# An antibody Fv against nifHD region GlnB-like protein 1

The target is nitrogen fixation nifHD region GlnB-like protein 1 from Methanothermobacter marburgensis.

Target sequence: MKMIRAIIRPEKSEEVADALDDAGFPALTKIDVIGRGKQKGIRFDEIYYDEIPKTMMLIVVDDADAERVVLVISESGYTGKIGDGKIFISPVENAYTVRTREEGL

Starting Fv: VH: QVQLVQSGAEVKKPGSSVKVSCKASGYAFNYYAISWVRQAPGQGLEYLGIIAIENGYTNYNEKFKGRVTITADKSTSTAYMELSSLRSEDTAVYYCARNIQSKHKIKFTLKVWGQGTMVTVSS VL: DVVMTQSPLSLPVTLGQPASISCRSSQSLVNSNGRTLLYWFQQRPGQSPRRLIYKASKRDSGVPDRFSGSGSGTDFTLKISRVEAEDVGVYYCMQGIQGPPTFGQGTKLEIK

A model of the two together, with the target as the first chain:
């Protein structure tokens, strides 16, 4: 299993979620976060960093589906401008359903 | 940039066949489906069929049963639509359009369109 | 096949005034997950269709907010709050719930 954490623009959140649903991945969690990007430049001889609202989408999928999910998020969250975000992929050892206590997705 | 670029206009005689190409760029071709829609002059939109690129599954509108064939070449990121036994009523602009491909079924979303290919069938 | 019926088929509108286009389906467009699979397209003269609205009410990126979709079940509406010259063209609804996907007949929007 892979956990995918996608940090994207809040205004793209609905579009990304709809694209994931259409691709067969409706289950996800959204988290409001504050992001700070790489150095933007110098203002008045000082380096400054913008902190801006972002949405993090958290989804766990089978290994075979991870690439498809990453591509769907990348396309649907794309504007071409700095601040489109980043997608992190990490392994997941196991998952348990709280209601049934069953293992797996 | 996501793009679908179609082959050029064609003039055909009744009874012949036409094959229109649709070259995709700017996205992962194998994870999407390509559908074909036509528009006769001054008329509305009519679905022909769809191909799911990853597994090659096709579904056709029954109206065109036996006359339409949709294929794809993964190596060139190109989909094809072939219409056989042409009639004058097949004179139309033919569009390809991209759909999201679900793991379990095709979704008819039609977000990205090609520029269209005029096919004229005349004696 | 699901039949999609649009009205009006011709819609002359004065610049800056609202416009409303109706679409009716022969059966419900709500799927088992509660999603309404109704789409709106704009076709400007000489151009390919462009998707405006997906899932009945959601605007695609880059679509002006003067366009809105509403409705559920079998009755749907596309509204333009203030018509601009660039809005001239033919508008189509489409159902995506059942193959083959089917389109309304189109509504030609013209400026008076």
């Amino acid at each position: 299993m892979k956990m995918i954490r996608a940090i994207i623009r809040p205004e793209k959140s609905e579009e990304v979620a709809d694209a994931l649903d259409d691709a067969g991945f409706p289950a996800l969690t959204k988290i409001d976060v504050i992001g700070r990007g790489k150095q933007k430049g110098i203002r008045f001889d000082e380096i400054y960093y913008d902190e801006i609202p972002k949405t993090m989408m958290l989804i766990v999928v089978d290994d075979a589906d991870a690439e498809r999910v990453v591509l769907v998020i990348s396309e649907s969250g794309y504007t071409g401008k700095i601040g489109d975000g980043k997608i992190f992929i990490s392994p997941v050892e196991n998952a348990y359903t709280v209601r049934t206590r069953e293992e797996g997705l | 940039q996501v793009q679908l670029v179609q082959s050029g206009a064609e003039v055909k005689k009744p009874g012949s066949s036409v094959k229109v190409s649709c070259k995709a760029s700017g996205y992962a071709f194998n994870y999407y489906a390509i559908s074909w829609v036509r528009q006769a002059p001054g008329q509305g939109l009519e679905y022909l069929g769809i191909i799911a690129i990853e597994n090659g599954y096709t579904n056709y509108n029954e109206k065109f049963k036996g006359r339409v064939t949709i294929t794809a070449d993964k190596s060139t990121s190109t989909a094809y639509m072939e219409l056989s036994s042409l009639r004058s009523e097949d004179t139309a602009v033919y569009y390809c359009a991209r759909n999201i491909q679900s793991k379990h079924k095709i979704k008819f979303t039609l977000k990205v369109w090609g520029q269209g290919t005029m096919v004229t069938v005349s004696s | 096949d699901v039949v999609m019926t649009q009205s009006p088929l011709s819609l002359p509108v004065t610049l800056g005034q609202p416009a409303s286009i109706s679409c009716r389906s022969s059966q419900s467009l709500v799927n088992s997950n509660g999603r309404t699979l109704l789409y709106w397209f704009q076709q400007r003269p000489g151009q390919s269709p462009r998707r405006l609205i997906y899932k009945a009410s959601k605007r695609d990126s880059g679509v002006p907010d003067r366009f809105s979709g509403s409705g559920s079940g079998t009755d749907f509406t596309l509204k333009i709050s203030r018509v601009e010259a660039e809005d001239v063209g033919v508008y189509y609804c489409m159902q995506g719930i059942q193959g083959p996907p089917t389109f309304g007949q189109g509504t030609k929007l013209e400026i008076k």

The site lies mainly on two target helices. One presents acidic Glu14, Glu15, Asp18, Asp21 and Asp22 alongside Ala19 and Ala23; the other presents Glu67, Arg68, Leu71, Val72 and Glu75.

All structures and binding effects here are computed, not measured. Numbering is sequential along each chain, and binder residues are marked VH or VL. Each mutant is compared with the parent sequence, the best design so far.

## CDR-H3 and the VL loops

Problem: What does VH I100K do?

Solution: It is predicted to be deleterious. The isoleucine rests against target Asp22 and Ala23, whereas the mutant cannot be placed reliably. Despite the nearby acids, this spot may need nonpolar surface more than charge.

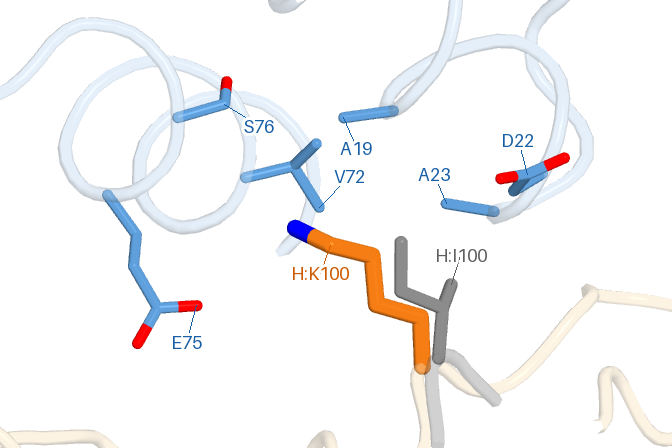
VH I100K near target Ala19, Asp22, Ala23 and Val72, with the old side chain gray, the new one orange and target residues blue. These views use one predicted model apiece and draw its polar contacts as dashes; the text goes by what most predictions agree on, which may be fewer bonds.

Problem: How does VL S61D fare?

Solution: Predicted binding is about the same, so serine stays. Its hydrogen bonds to target Lys12 and Glu15 give way to a salt bridge with Lys12 and a like-charge approach to Glu15. Attraction and repulsion plausibly cancel.

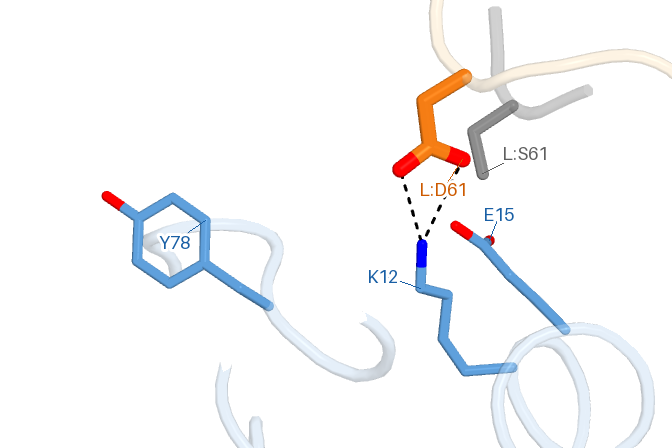
VL S61D with target Lys12, Glu15 and Tyr78.

Problem: What happens when VH S102A, VH K111D and VL N31D are combined?

Solution: The mutant is expected to be a weaker binder, and its placement is uncertain. In the parent sequence, VH Ser102 touches target Ala23, VH Lys111 pairs with target Glu15, and VL Asn31 has no steady contact. Reversing the charge opposite Glu15 is a likely cause, though it is not isolated.

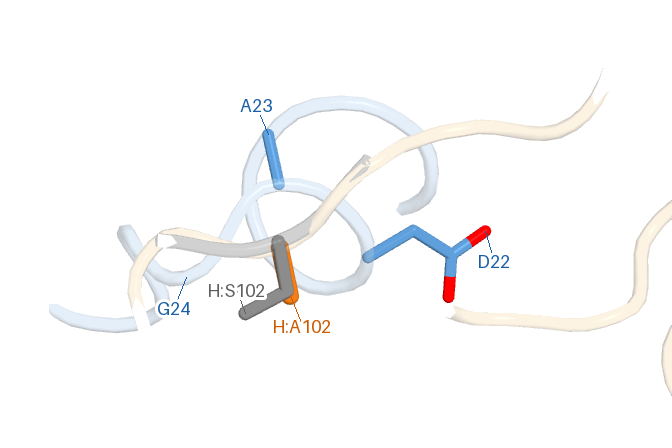
VH S102A with target Asp22, Ala23 and Gly24.

Problem: What is the effect of VH I100V?

Solution: It is predicted to be neutral and is not kept. Valine, one carbon smaller, still meets target Asp22 and Ala23. Elsewhere, VL Arg35 loses its packing with target Asp21, and VL Ser61 its hydrogen bond to target Glu15.

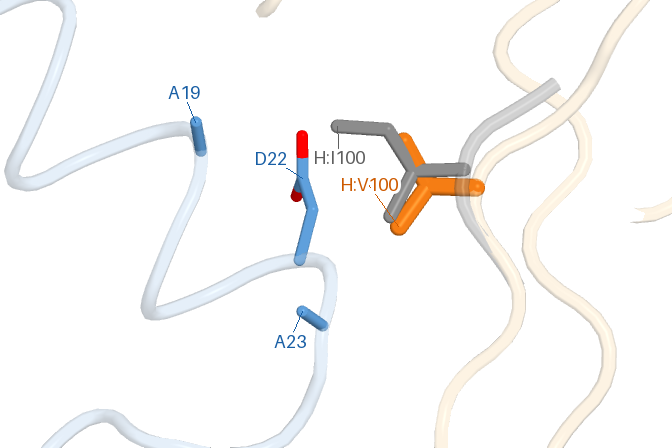
VH I100V with target Ala19, Asp22 and Ala23.

Problem: How does VL K55H compare?

Solution: Predicted binding is essentially unchanged, and lysine stays. Salt bridges to target Asp18, Asp21 and Asp22 become a hydrogen bond to Asp22. Some other contacts lapse, but new ones, including VH Gln1 with target Tyr78, may compensate.

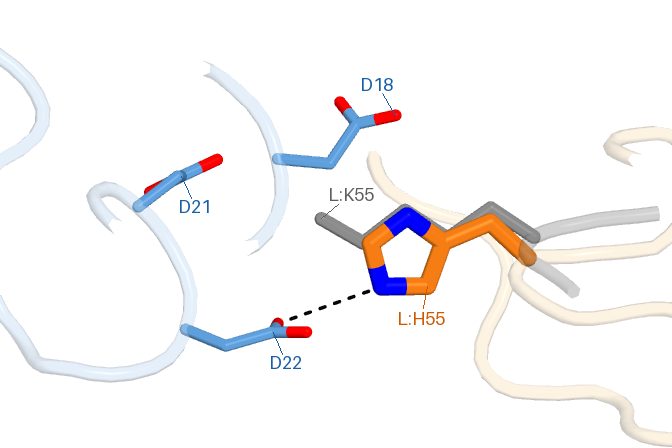
VL K55H with target Asp18, Asp21 and Asp22.

## Along CDR-H3

Problem: What do VH Q101V, S102A and L110M do together?

Solution: The set is predicted to be neutral and is not adopted. Valine keeps the backbone hydrogen bond to target Arg68, alanine still touches target Ala23, and VH position 110 stays unengaged. VH Tyr32 and Lys107 gain hydrogen bonds, perhaps offsetting salt bridges lost by VH Glu54 and Lys103.

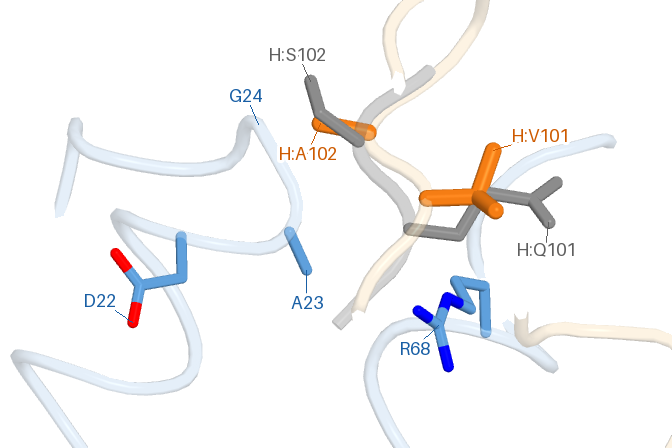
VH S102A and Q101V with target Asp22, Ala23, Gly24 and Arg68.

Problem: What does VH I100Y do?

Solution: Predicted binding is stronger, and this mutant becomes the parent sequence. Tyrosine keeps the contacts with target Asp22 and Ala23 and extends them to Ala19 and Val72. Its ring probably fills space between the helices that isoleucine and valine cannot, without lysine's charge. VH Thr109 also settles against target Asp22, while VL Ser61 loses its bond to target Lys12.

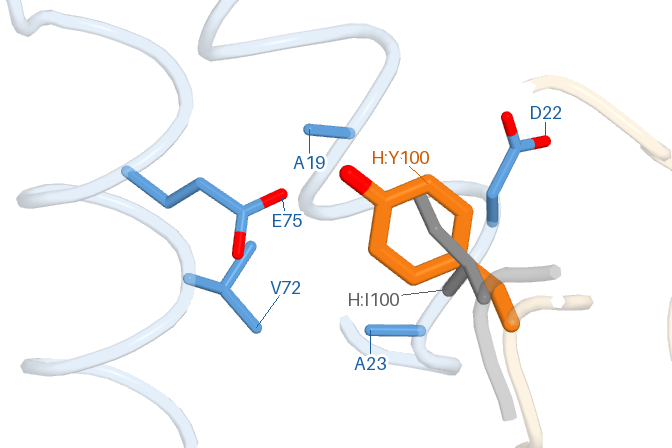
VH I100Y with target Ala19, Asp22, Ala23, Val72 and Glu75.

Problem: How does VH K107R fare?

Solution: It is predicted to be neutral, so lysine remains. Arginine still lies against target Asp22 and adds salt bridges to Asp21 and Asp22. Such pairs may gain little in competition with water, and VH Tyr32 loses its hydrogen bond to target Glu75.

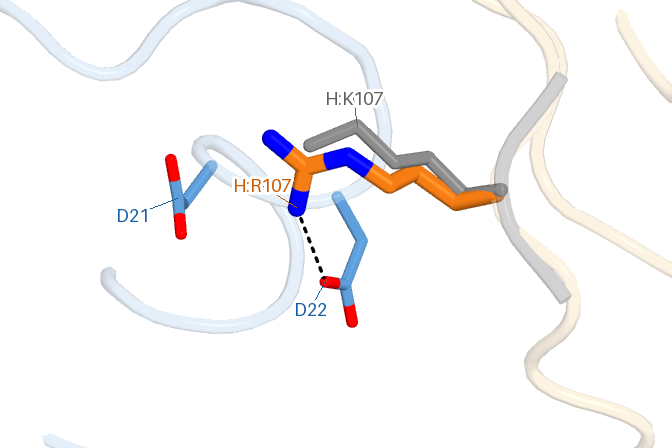
VH K107R with target Asp21 and Asp22.

## CDR-H1 and the other loops

Problem: What is the effect of VH Y31Q?

Solution: Predicted binding is weaker. The tyrosine lies across target Glu67, Arg68 and Leu71 and hydrogen-bonds to Glu67, while the mutant has no dependable binding geometry. Glutamine can form hydrogen bonds but probably cannot replace the ring's broad surface.

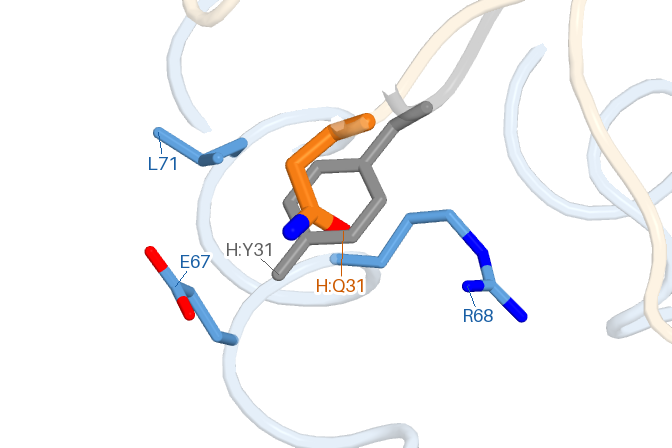
VH Y31Q with target Glu67, Arg68 and Leu71.

Problem: What follows from VH S102M with VL R35N and K55Q?

Solution: This is expected to be a far weaker binder, with no trustworthy placement. In the parent sequence, VL Arg35 pairs with target Asp21, VL Lys55 pairs with target Asp18, Asp21 and Asp22, and VH Ser102 only grazes the surface. Losing both positive charges probably hurts, although methionine's bulk may contribute.

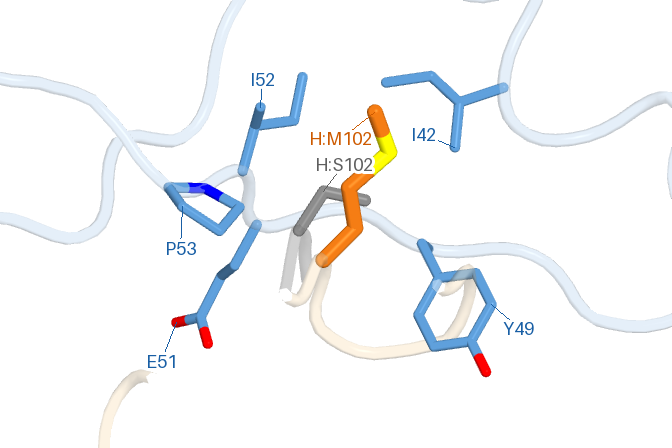
VH S102M, with the old binder laid onto the new pose, near target Ile42, Tyr49, Glu51, Ile52 and Pro53.

Problem: What follows from VH A28G and Q101V with VL S57N?

Solution: The combination is predicted to be slightly beneficial, and all three are carried forward. Glycine, like alanine, skims target Leu71; valine lacks glutamine's backbone hydrogen bond to target Arg68; and VL position 57 has no lasting contact. VL Ser61 regains target Lys12, but VH Tyr32 and Glu54 lose polar contacts. These changes do not clearly explain the gain.

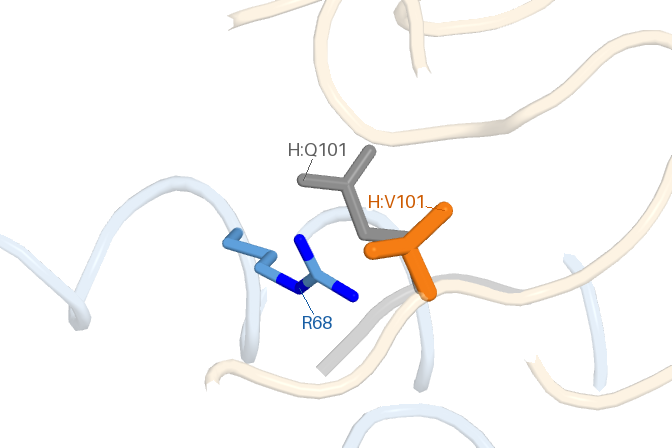
VH Q101V with target Arg68.

## CDR-H3 and the VL side of the interface

Problem: How do VH S102A, K107R and L110A fare together?

Solution: Predicted binding hardly changes, and the parent sequence stands. Arginine trades packing against target Asp22 for a hydrogen bond to the Asp21 backbone, while neither alanine alters its position's contacts. VH Glu54 regains its salt bridge to target Arg68, but VL Ser61 releases target Lys12.

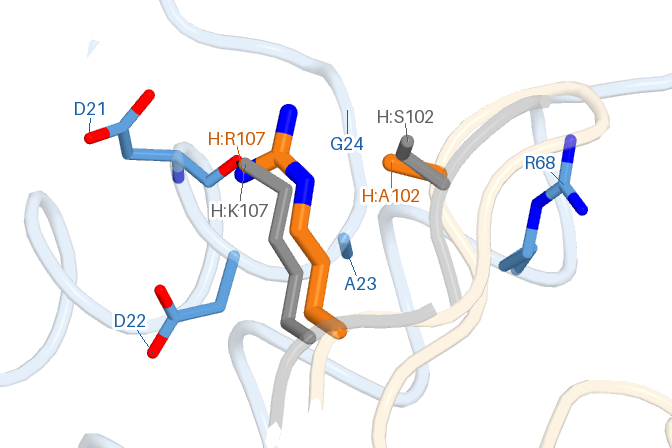
VH S102A and K107R with target Asp21, Asp22, Ala23, Gly24 and Arg68.

Problem: What does VH K107R do alone in this parent sequence?

Solution: It is again predicted to be neutral and is not kept. Here arginine simply leans on target Asp22 as lysine does, without the salt bridges modelled earlier.

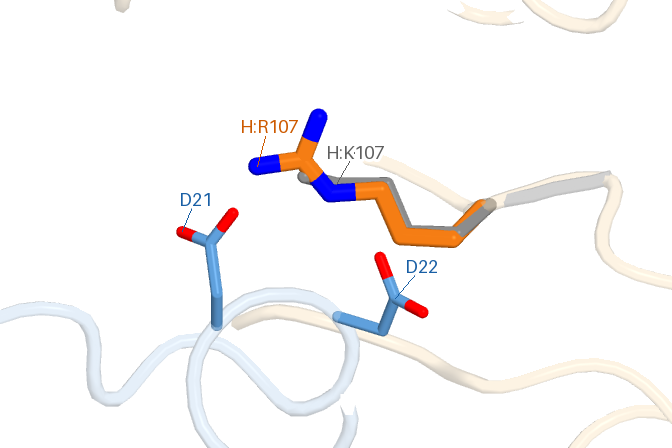
VH K107R beside target Asp21 and Asp22.

Problem: What happens with VH S102E and VL S61Y?

Solution: The pair is predicted to be strongly deleterious, leaving the new contacts uncertain. VH Ser102 brushes target Asp22, Ala23 and Gly24, and VL Ser61 hydrogen-bonds to target Lys12. Glutamate may be repelled by Asp22, or tyrosine may be too large; the effects cannot be separated.

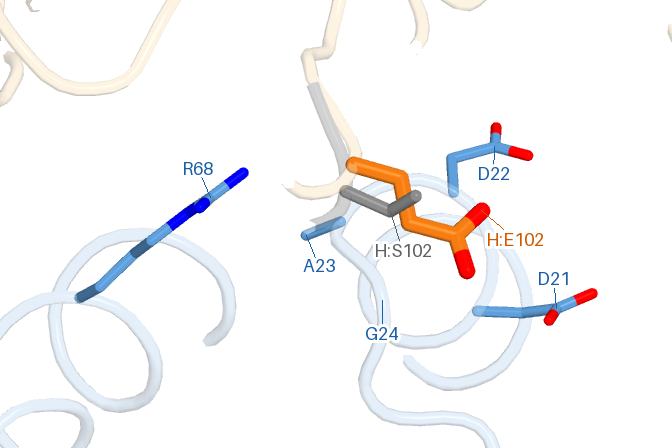
VH S102E with target Asp21, Asp22, Ala23, Gly24 and Arg68.

Problem: How does VH S102A fare with VL G99L?

Solution: The mutant is expected to bind about equally well and is set aside. Alanine keeps serine's light contacts, and VL position 99 stays unengaged. VH Glu54 gains a salt bridge to target Arg68, while VH Lys111 loses its bridge to target Glu15 and VH Tyr100 its packing with target Ala19.

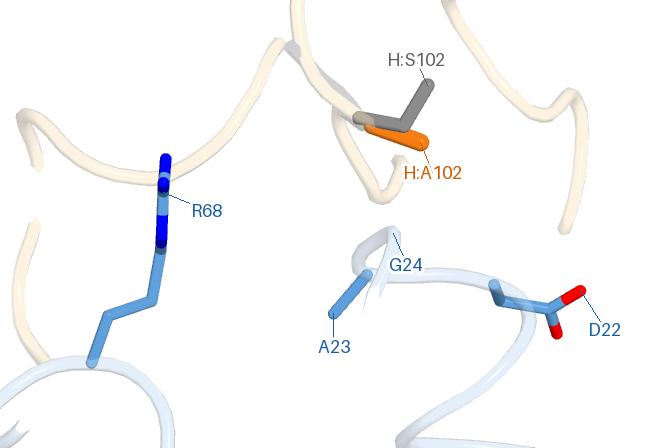
VH S102A with target Asp22, Ala23, Gly24 and Arg68.

Problem: What do VH V101Q, S102A and H104D do together?

Solution: They are predicted to be neutral, so none is kept. Glutamine restores the backbone hydrogen bond to target Arg68, which alanine now also grazes, and VH position 104 makes no steady contact. Polar contacts from VH Tyr32 and Glu54 return too, without evident benefit.

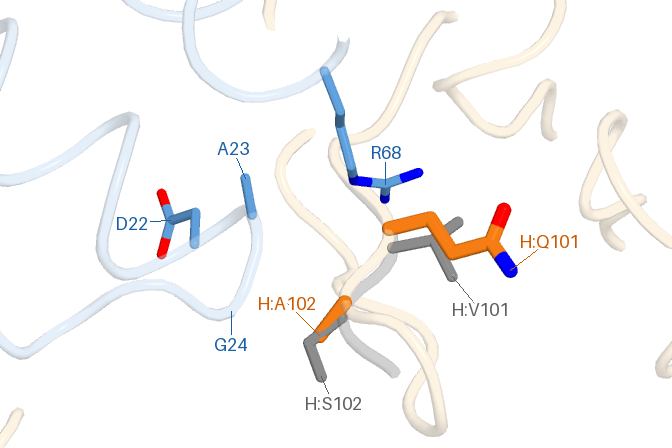
VH V101Q and S102A with target Asp22, Ala23, Gly24 and Arg68.

Problem: What does VH S102A do alone?

Solution: Predicted binding is stronger, and alanine joins the parent sequence. Both residues only brush target Asp22, Ala23 and Gly24, so contacts do not explain the result. Shedding a hydroxyl might make it easier to displace water, a benefit that accompanying substitutions may mask in earlier mutants.

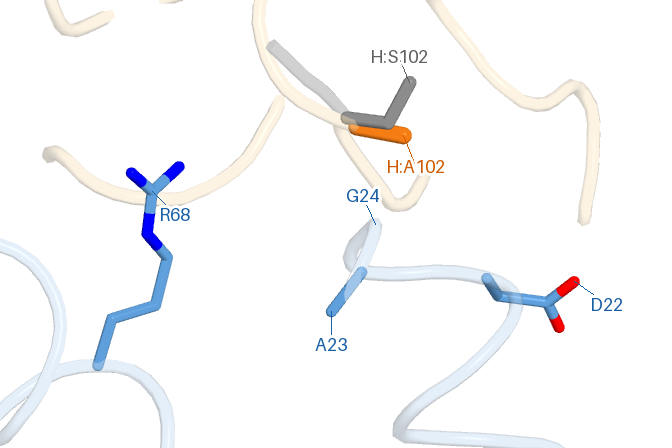
VH S102A beside target Asp22, Ala23, Gly24 and Arg68.

Problem: What happens with VH V101F and VL Y54E?

Solution: Predicted binding is far weaker, with no reliable arrangement of the complex. VL Tyr54, a framework residue, rests against and hydrogen-bonds to target Asp18, so glutamate would set acid against acid. Phenylalanine may also crowd the spot where VH Val101 skims target Asp22, Ala23 and Arg68.

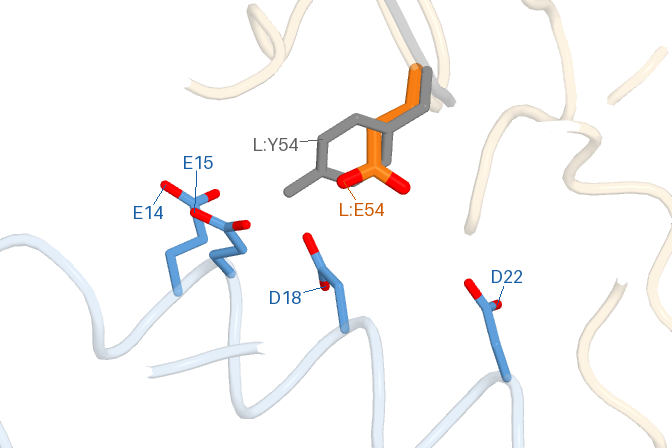
VL Y54E with target Glu14, Glu15, Asp18 and Asp22.

Problem: What happens with VH K107R and VL N33A?

Solution: The mutant is expected to be a slightly stronger binder, and both substitutions are kept. Arginine stays against target Asp22 and adds a hydrogen bond to the Asp21 backbone, while VL Arg35 loses its packing there. VL position 33 has no steady contact before or after. Since VH K107R alone is predicted to be neutral in earlier backgrounds, neither substitution can take the credit.

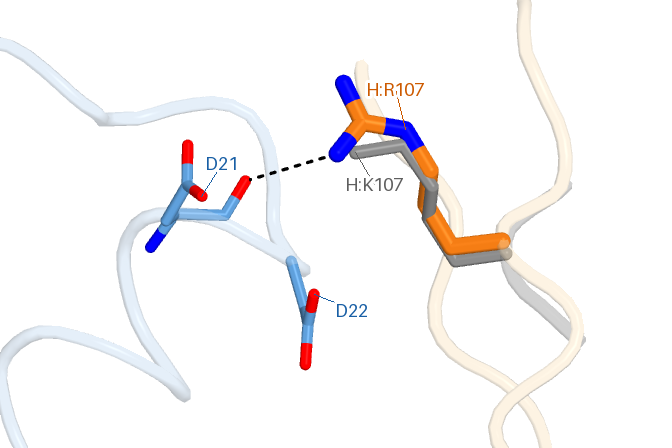
VH K107R with target Asp21 and Asp22.

## The whole interface

The best design carries VH A28G, I100Y, Q101V, S102A and K107R with VL N33A and S57N. It is expected to be a far stronger binder than the starting Fv, with moderate confidence in its modelled interface.

Final Fv: VH: QVQLVQSGAEVKKPGSSVKVSCKASGYGFNYYAISWVRQAPGQGLEYLGIIAIENGYTNYNEKFKGRVTITADKSTSTAYMELSSLRSEDTAVYYCARNYVAKHKIRFTLKVWGQGTMVTVSS VL: DVVMTQSPLSLPVTLGQPASISCRSSQSLVNSAGRTLLYWFQQRPGQSPRRLIYKANKRDSGVPDRFSGSGSGTDFTLKISRVEAEDVGVYYCMQGIQGPPTFGQGTKLEIK

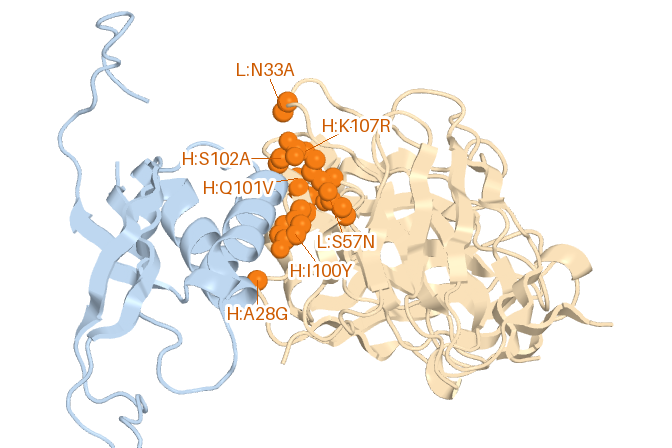
The final complex, with the target pale blue, the binder pale orange and side chains that differ from the start as orange spheres.

The predictions favor tyrosines at VH position 100, spanning target Ala19, Asp22, Ala23 and Val72, and at VH position 31, covering target Glu67, Arg68 and Leu71. Small, nonpolar alanine suits VH position 102.

Around these, they favor positive side chains facing the target's acids: VH Arg98 at Glu75, VH Lys111 at Glu15, VL Lys58 at Glu14 and Asp18, and VL Arg35, VL Lys55 and VH Arg107 around Asp21 and Asp22. VL Tyr54 and Ser61 supply hydrogen bonds. Histidine is tolerated at VL position 55, and extra salt bridges do not necessarily help.

They disfavor lysine at VH position 100 and glutamine at VH position 31. Less certainly, because the evidence comes from combined substitutions, they argue against new acids facing the acidic helix, removing several positive charges at once, and bulky residues at VH positions 101 and 102.